The target is a bacterial NIF system FeS cluster assembly NifU N-terminal domain-containing protein.

Target sequence: MDLDPVTWFDEHFRNPRHAGSLPADDIDVGTGRVEDARSGDVTRLQVRIDKVSREILDARFKAYGCSFTIASASFITDLVIGRKMVSALAITLDEINEALSLPVTKRYCAELARDAMQLAVVDYETKQDAKAHVISEQNR

Starting nanobody (VHH) sequence: EVQLVESGGGLVQAGGSLRLSCVASGIDFSEGFMAWYRQPPGNERDWVATIVREDVDDADSVKGRFTVSRDNAKNTLYLQMNSLEPEDTATYYCWDIGNRIWGQGTLVTVSS

Here is the predicted structure of the unmutated complex.
């Protein structure tokens, strides 16, 4: 059966979505990077957010680690595109763990993805304050 | 050291109201990326609401009953809980998204 219970893990591991990068220096791009000290796994997420609608227009990831780390990063990029940034911050570890059926020993991979996504949003918002400051300095 | 301390929990009758506070020390709350979570007895921690600057999102289960606000001068996040129901019984936590820090929690018990 083509659709016998294929977990989202199988889909995201075999066909990772949104792998790659956005230009980190763009004002509308936020970058978040988290490393798990124990495993050395790294998840980096980037989001492009529309200033007016505050929706995530695009998301990209790079992940270095096991298949669960890749699948978690791929899953969360797919999940957040189209959401308001504030709603993306509300994504829970349970959503990721359950969707991907992560083994207990690999649930830290979901944490990396969630935390990297949250930090990407924080980076984006921080840039907006810095841009406002730079524009003010230029107008003096 | 960044610390978050919740308070304002207690016992309340169904239909009642409570206001929770989360006071931050060691950080500036003004650009706050903050959330409220709750953990019902014997269950996992559930999302309640998130505030980023002026943007607020809240869970369907609390929509229209709970209101998130903050007072940047006091480095304090609030959760106003109205029309409380027994299923709102939980330990409530604040979460600082940027610093990735949980508070200690405050217990809310809603009796029927």
């Amino acid at each position: 059966m083509d659709l016998d219970p294929v977990t989202w893990f199988d889909e995201h591991f075999r066909n990772p979505r949104h792998a790659g990068s956005l230009p980190a220096d763009d004002i509308d791009v936020g970058t978040g990077r988290v490393e798990d000290a124990r495993s050395g796994d790294v998840t980096r997420l980037q989001v492009r957010i529309d200033k007016v609608s505050r929706e995530i227009l695009d998301a990209r990831f790079k992940a270095y680690g096991c298949s669960f780390t890749i699948a978690s990063a791929s899953f969360i990029t797919d999940l957040v595109i189209g959401r308001k940034m504030v709603s993306a911050l509300a994504i829970t570890l349970d959503e990721i763990n359950e969707a991907l059926s992560l083994p207990v020993t690999k649930r830290y991979c979901a944490e990396l993805a969630r935390d990297a996504m949250q930090l990407a949003v924080v980076d984006y918002e921080t840039k907006q304050d810095a841009k406002a400051h730079v524009i003010s300095e230029q107008n003096r | 050291e960044v610390q978050l301390v919740e308070s304002g929990g207690g016992l309340v009758q169904a239909g009642g109201s409570l206001r929770l506070s989360c006071v931050a020390s060691g950080i500036d709350f003004s650009e706050g990326f903050m959330a409220w979570y709750r953990q019902p007895p014997g269950n996992e921690r559930d999302w309640v609401a998130t505030i980023v600057r002026e943007d607020v999102d809240d869970a369907d289960s609390v929509k229209g009953r709970f209101t998130v606000s903050r007072d940047n001068a006091k480095n304090t996040l609030y959760l106003q809980m109205n029309s409380l129901e027994p299923e709102d019984t939980a330990t409530y936590y604040c979460w600082d998204i940027g610093n990735r820090i949980w508070g200690q929690g405050t217990l809310v018990t809603v009796s029927s």

Every structure and every effect on binding described here comes from computation, not from experiment.

## Candidate 1: D55W

D55W exchanges a small acidic residue in the binder's CDR2 (numbered sequentially along the chain) for a large aromatic one. The starting design, which serves as the reference, has no reliably modelled pose, so the contacts of D55 are unknown. If we introduce D55W, predicted binding holds about steady. The variant cannot be placed reliably either, and the reference stays.

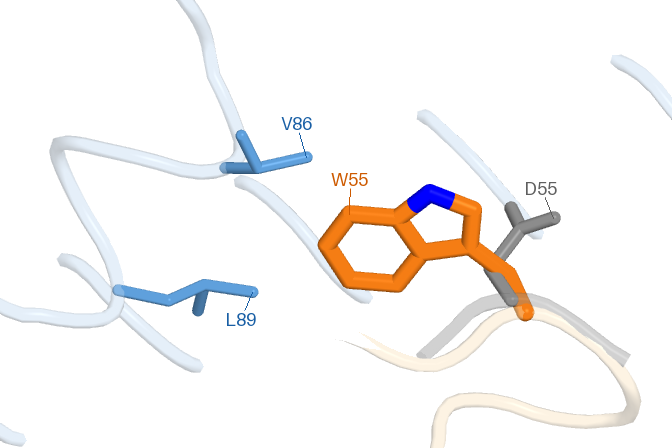
D55W near target V86 and L89, with the old binder laid onto the new pose and the old side chain in gray, the new one in orange and target residues in blue. Only one of the repeated predictions is pictured each time, with dashes for its possible hydrogen bonds; the text counts only contacts that most of the models share.

## Candidate 2: R53K/D55G/V56G

R53K/D55G/V56G keeps one positive charge in CDR2 and removes two side chains, all at positions without known partners. Incorporating these replacements is predicted to reduce affinity, and they are dropped. Two glycines may make the loop too flexible, but there is no dependable pose to support this.

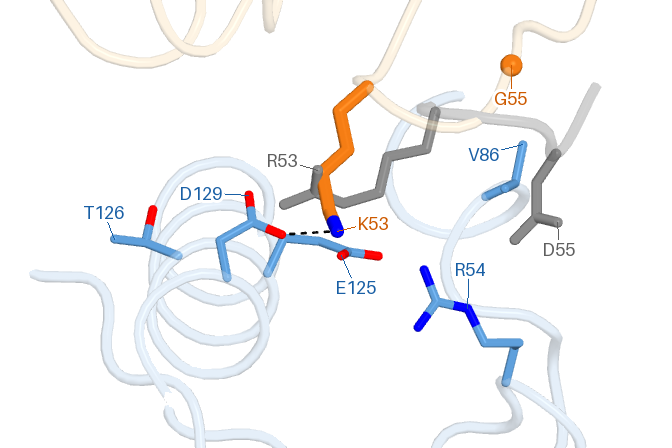
R53K/D55G with target R54, V86, E125, T126 and D129.

## Candidate 3: R53N/I97W/G98S

R53N/I97W/G98S removes a charge from CDR2 and enlarges two CDR3 residues, again with no established contacts. The computed verdict on this variant is an impaired binder, so the starting design remains the reference. Placement is still uncertain, and the loss cannot be assigned to any one replacement.

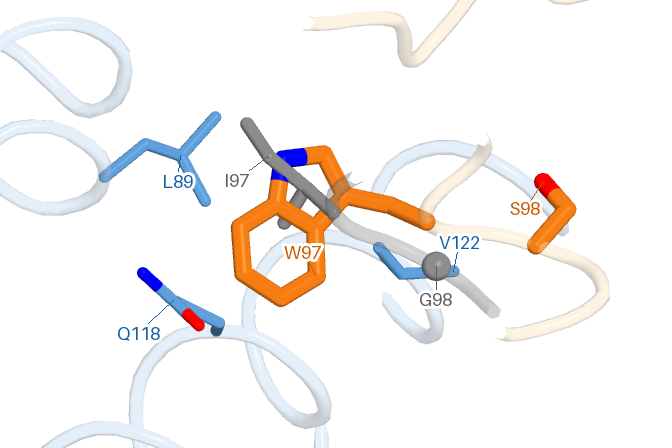
I97W/G98S with target L89, Q118 and V122.

## Candidate 4: F33L

F33L trades an aromatic ring in CDR1, whose contacts are undefined, for a smaller branched side chain. Once F33L is introduced, the predicted interaction strengthens greatly, and this variant becomes the reference. A credible pose emerges, with binder L33 resting against target L89 and V122. Leucine probably fits these hydrophobic helix residues better than the rigid ring does, allowing the neighbouring loops to settle onto the target.

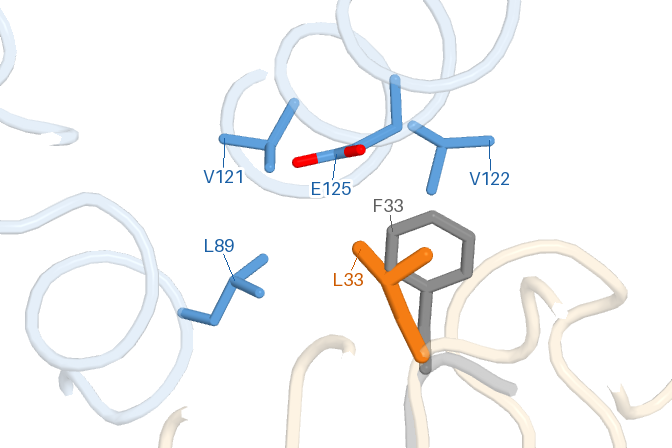
F33L with target L89, V121, V122 and E125.

## Candidate 5: I97D

I97D puts a carboxylate in CDR3, where isoleucine lies against target L89 and Q118. If we introduce I97D, the prediction is much looser binding, and the replacement is rejected. The pose is no longer well defined. The likely cost is twofold: a nonpolar contact disappears, and a charge would have to shed water beside a leucine.

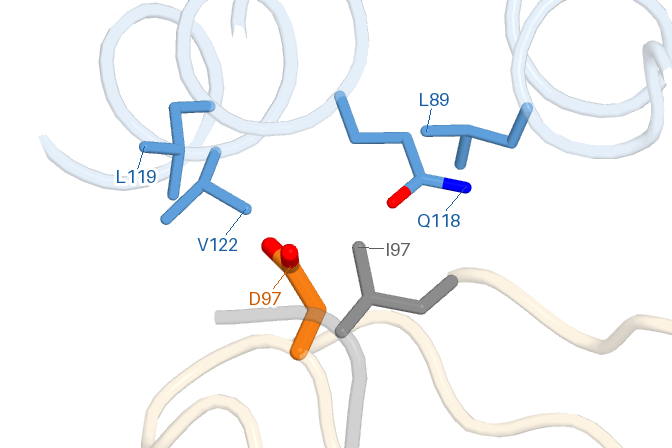
I97D laid onto the earlier design's pose, with target L89, Q118, L119 and V122.

## Candidate 6: D55L

D55L replaces a binder aspartate that forms a salt bridge with target R54 and also contacts target V86. Incorporating D55L is expected to reduce affinity sharply, so aspartate stays. The variant has no trustworthy pose. Leucine could suit V86 but cannot pair with the arginine, which suggests that the charge matters here. The neutral result for D55W is compatible with this, since that design had no defined interface to lose.

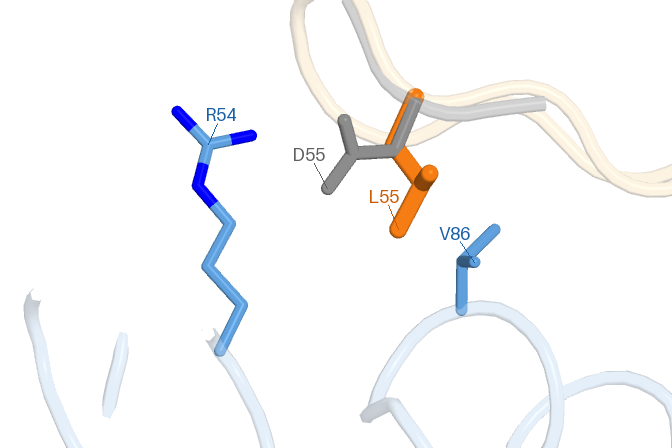
D55L laid onto the earlier design's pose, with target R54 and V86.

## Candidate 7: T50R

T50R places a long, charged side chain in CDR2, where threonine sits against target V86 and L89. The predicted verdict is a severely impaired binder, and the reference is unchanged. The complex can no longer be modelled with confidence. Arginine is probably too large for this position, and neither hydrophobic neighbour can compensate its charge.

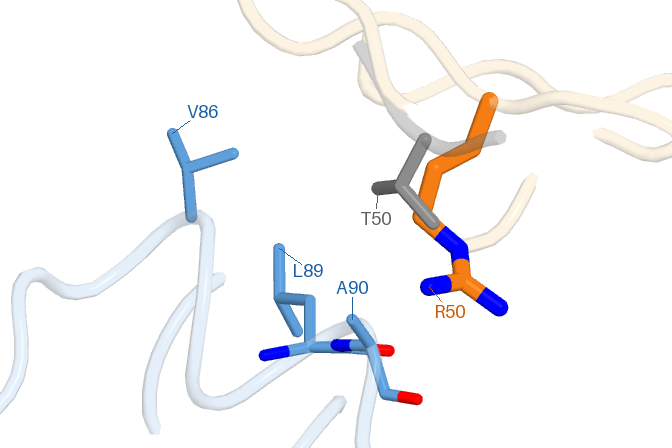
T50R with target V86, L89 and A90.

## Candidate 8: I97F

I97F substitutes an aromatic ring for the CDR3 isoleucine that touches target L89 and Q118. Once I97F is introduced, the modelled interaction strengthens, and F33L/I97F becomes the reference. Binder F97 keeps both partners, while binder R53 gains a contact with target R54. The broad ring may cover the leucine and the glutamine side chain more fully than isoleucine can. The earlier I97W is not a clean comparison, because it came with two other replacements and without L33.

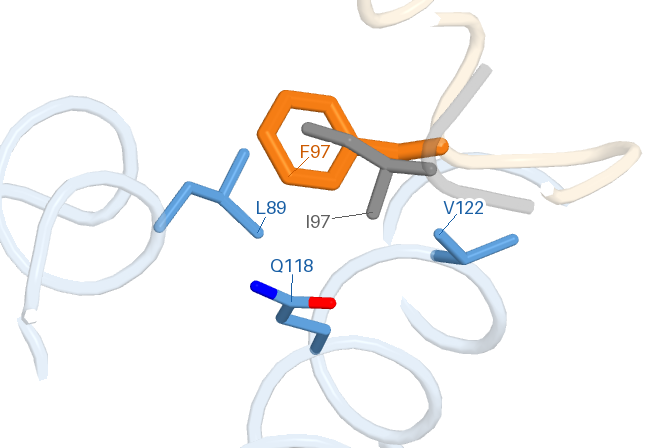
I97F with target L89, Q118 and V122.

## Candidate 9: R100Y

R100Y removes a CDR3 arginine that forms a salt bridge with target D115 and a hydrogen bond with target Q118, although it lies near the like charge of target R114. If we introduce R100Y, we see far looser predicted binding, so arginine is retained. Y100 only grazes D115, and binder D55 loses its packing against target R54. The arginine's two polar interactions appear to outweigh any repulsion from R114.

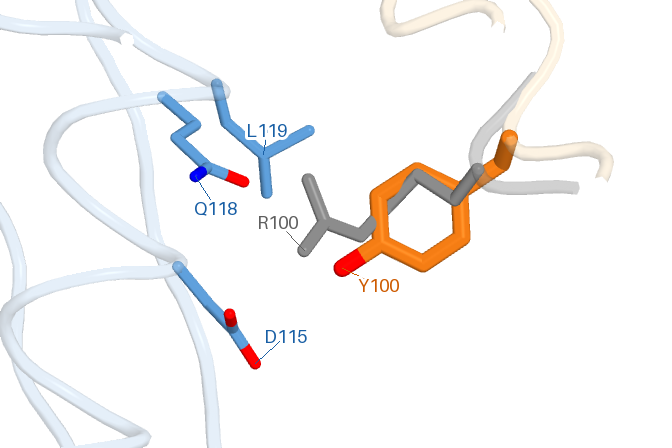
R100Y with target D115, Q118 and L119.

## Candidate 10: R53K

R53K shortens a basic CDR2 residue that leans on target R54 and forms salt bridges with target E125 and D129. Incorporating R53K leaves computed affinity essentially unaltered, and the reference keeps arginine. K53 preserves both bridges and rests against E125. Binder V52 loses contact with target M85, while target R54 loses its salt bridge to binder E54 and its packing with binder D55. The retained positive charge may be what counts, though the contacts do not explain why those losses cost so little.

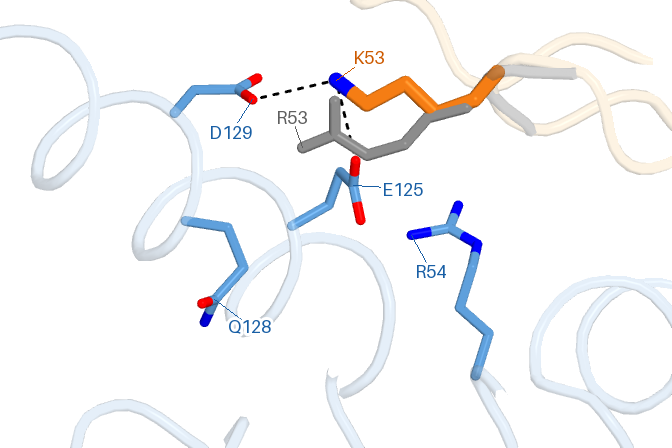
R53K with target R54, E125, Q128 and D129.

## Candidate 11: D57S/F97Y/G98K

D57S/F97Y/G98K alters CDR2 and CDR3 together. In the reference, binder D57 contacts target V86 and S87 and hydrogen bonds to the latter, F97 lies on target L89 and Q118, and G98 scarcely reaches target V122. The computed verdict is an improved binder, and all three replacements enter the reference.

S57 keeps only V86, Y97 retains both partners, and K98 now packs against V122. Binder framework residue W47 gains a contact with target T92, while the packing of binder V52 on target M85 and of binder D55 on target R54 is lost. The lysine's hydrocarbon stem plausibly covers surface that glycine left open, but no variant isolates its contribution.

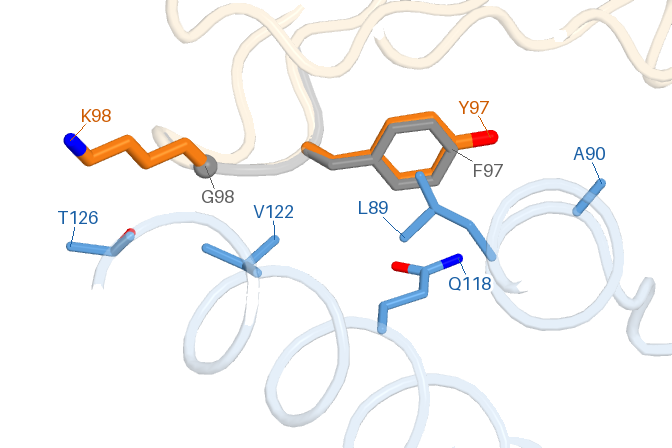
F97Y/G98K with target L89, A90, Q118, V122 and T126.

## Candidate 12: E31T/R53D/D55Y

E31T/R53D/D55Y changes three charged binder residues. E31 in CDR1 touches the similarly charged target D129, R53 pairs with target E125 while lying against target R54, and D55 pairs with target R54 and contacts V86. Once these replacements are introduced, the predicted interaction weakens greatly, and they are discarded. No reliable pose remains. Losing two salt bridges and putting an acid near E125 probably outweighs any relief of repulsion, although the individual effects cannot be separated.

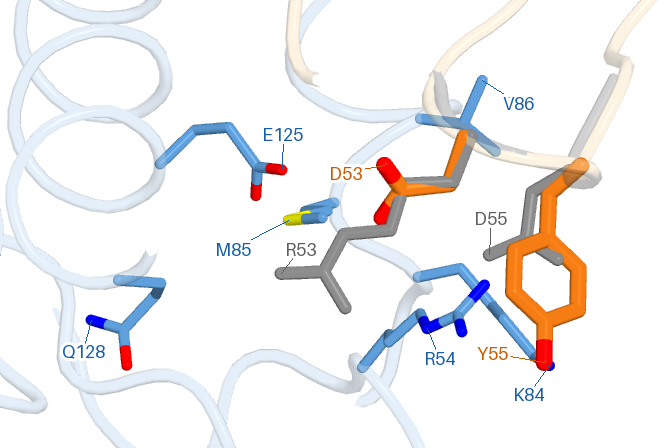
R53D/D55Y laid onto the earlier design's pose, with target R54, K84, M85, V86, E125 and Q128.

## Candidate 13: Y97A

Y97A cuts the CDR3 side chain that covers target L89 and Q118 back to a methyl group. If we introduce Y97A, binding is expected to become much looser, so tyrosine stays. The binder's placement becomes uncertain. Alanine is presumably too short to span these residues, implying that this position needs size as well as nonpolar surface.

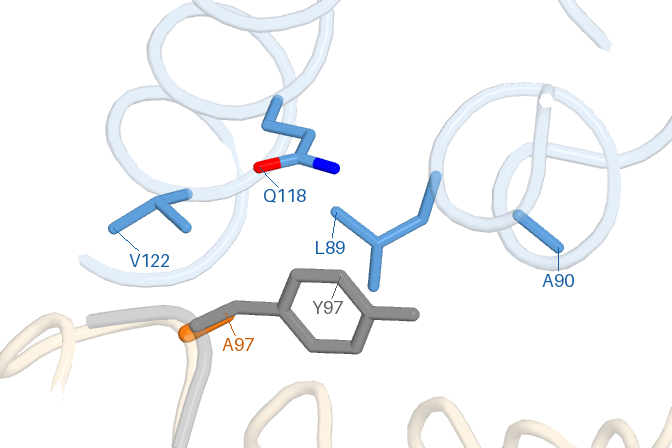
Y97A laid onto the earlier design's pose, with target L89, A90, Q118 and V122.

## Candidate 14: T50F

T50F puts a large hydrophobic ring where the CDR2 threonine meets target V86 and L89. Incorporating T50F lowers predicted affinity steeply, and the reference stands. The variant yields no dependable pose. Because both phenylalanine and arginine fare badly here, limited space is a likelier explanation than charge alone.

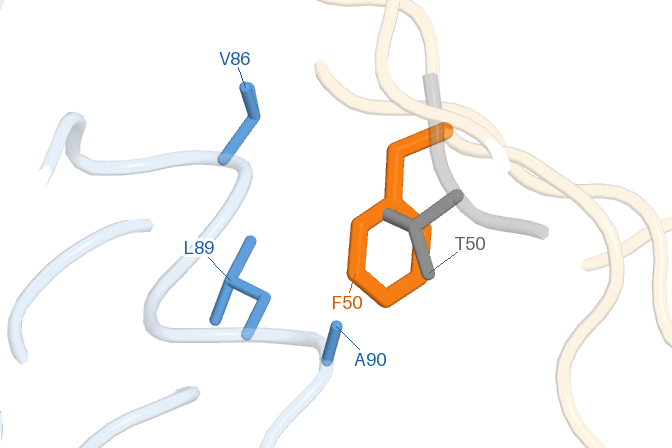
T50F with target V86, L89 and A90.

## Candidate 15: Y97L

Y97L exchanges the binder's aromatic contact with target L89 and Q118 for an aliphatic one. The modelled verdict is a greatly impaired binder, and tyrosine is kept. L97 still touches both residues, but binder L33 loses target L89. Binder V52 gains contacts with target M85 and E125, and binder R53 now packs against E125 too. These shifts suggest that the binder sits differently without the flat ring, and that the added contacts do not make up for poorer coverage of L89.

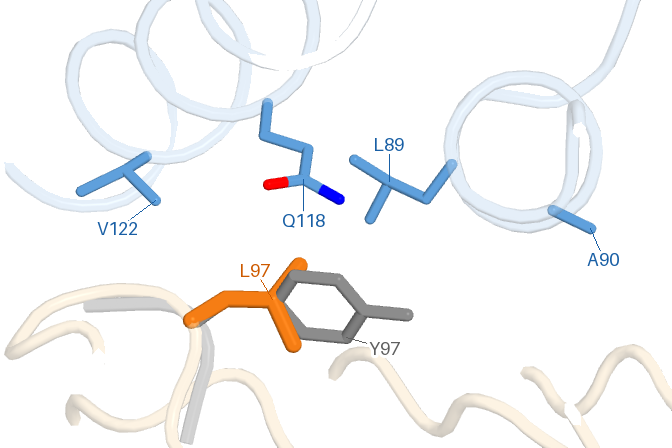
Y97L with target L89, A90, Q118 and V122.

## Candidate 16: L33I/T50I/Y97R

L33I/T50I/Y97R changes three binder residues that all touch target L89. On the target, L33 also meets V122 and E125, T50 meets V86, and Y97 meets Q118. Once the set is introduced, the computed interaction weakens sharply, and it is not carried forward.

I33 contacts target L89, V121 and V122, and I50 contacts target L89 and A90. R97 leaves L89, lying along target Q118 and L119 and hydrogen bonding to Q118 and the backbone of D115. Among other shifts, binder W47 loses target T92, and binder V52 moves from target V86 to M85 and E125. The new hydrogen bonds may be a poor exchange for the ring on L89, but either isoleucine could also contribute to the loss.

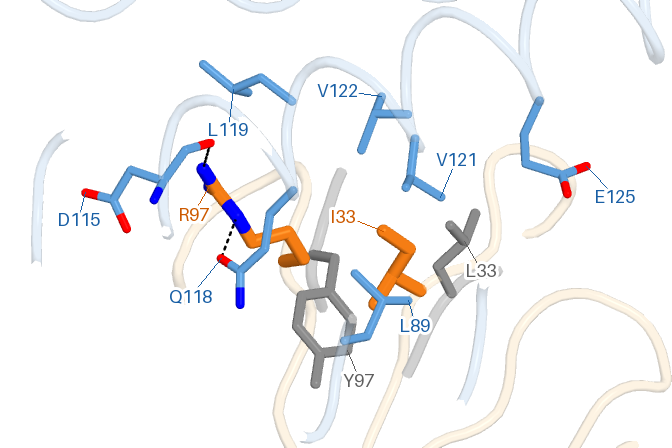
L33I/Y97R with target L89, D115, Q118, L119, V121, V122 and E125.

## Final design

The best design is candidate 11, which carries F33L/D57S/I97Y/G98K relative to the start. It is predicted to bind far better than the starting nanobody, and its interface is modelled with confidence.

Final sequence: EVQLVESGGGLVQAGGSLRLSCVASGIDFSEGLMAWYRQPPGNERDWVATIVREDVSDADSVKGRFTVSRDNAKNTLYLQMNSLEPEDTATYYCWDYKNRIWGQGTLVTVSS

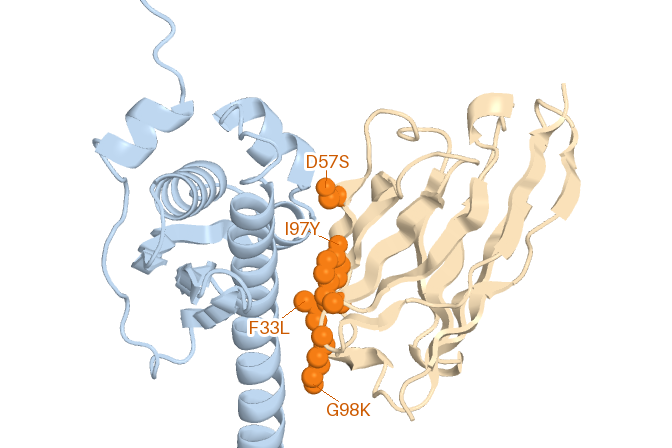
The whole final complex, with the target in pale blue, the binder in pale orange and the side chains that differ from the start as orange spheres.

## What the target wants from a binder

The predictions favor close hydrophobic packing around target L89, extending to V86 and V122. On the binder, this means leucine at position 33, a compact residue such as threonine at 50, and phenylalanine or tyrosine at 97. Binder W47 and V52 add packing but were not varied, and S57 and K98 are supported only as a set with Y97.

Around this patch, the predictions favor complementary charges: aspartate at binder 55 facing target R54, arginine or lysine at binder 53 facing target E125, and arginine at binder 100 reaching target D115 and Q118. They disfavor phenylalanine at 33, bulky residues at 50, small, aliphatic or charged residues at 97, and hydrophobic or aromatic replacements that give up the salt bridges at 55 and 100.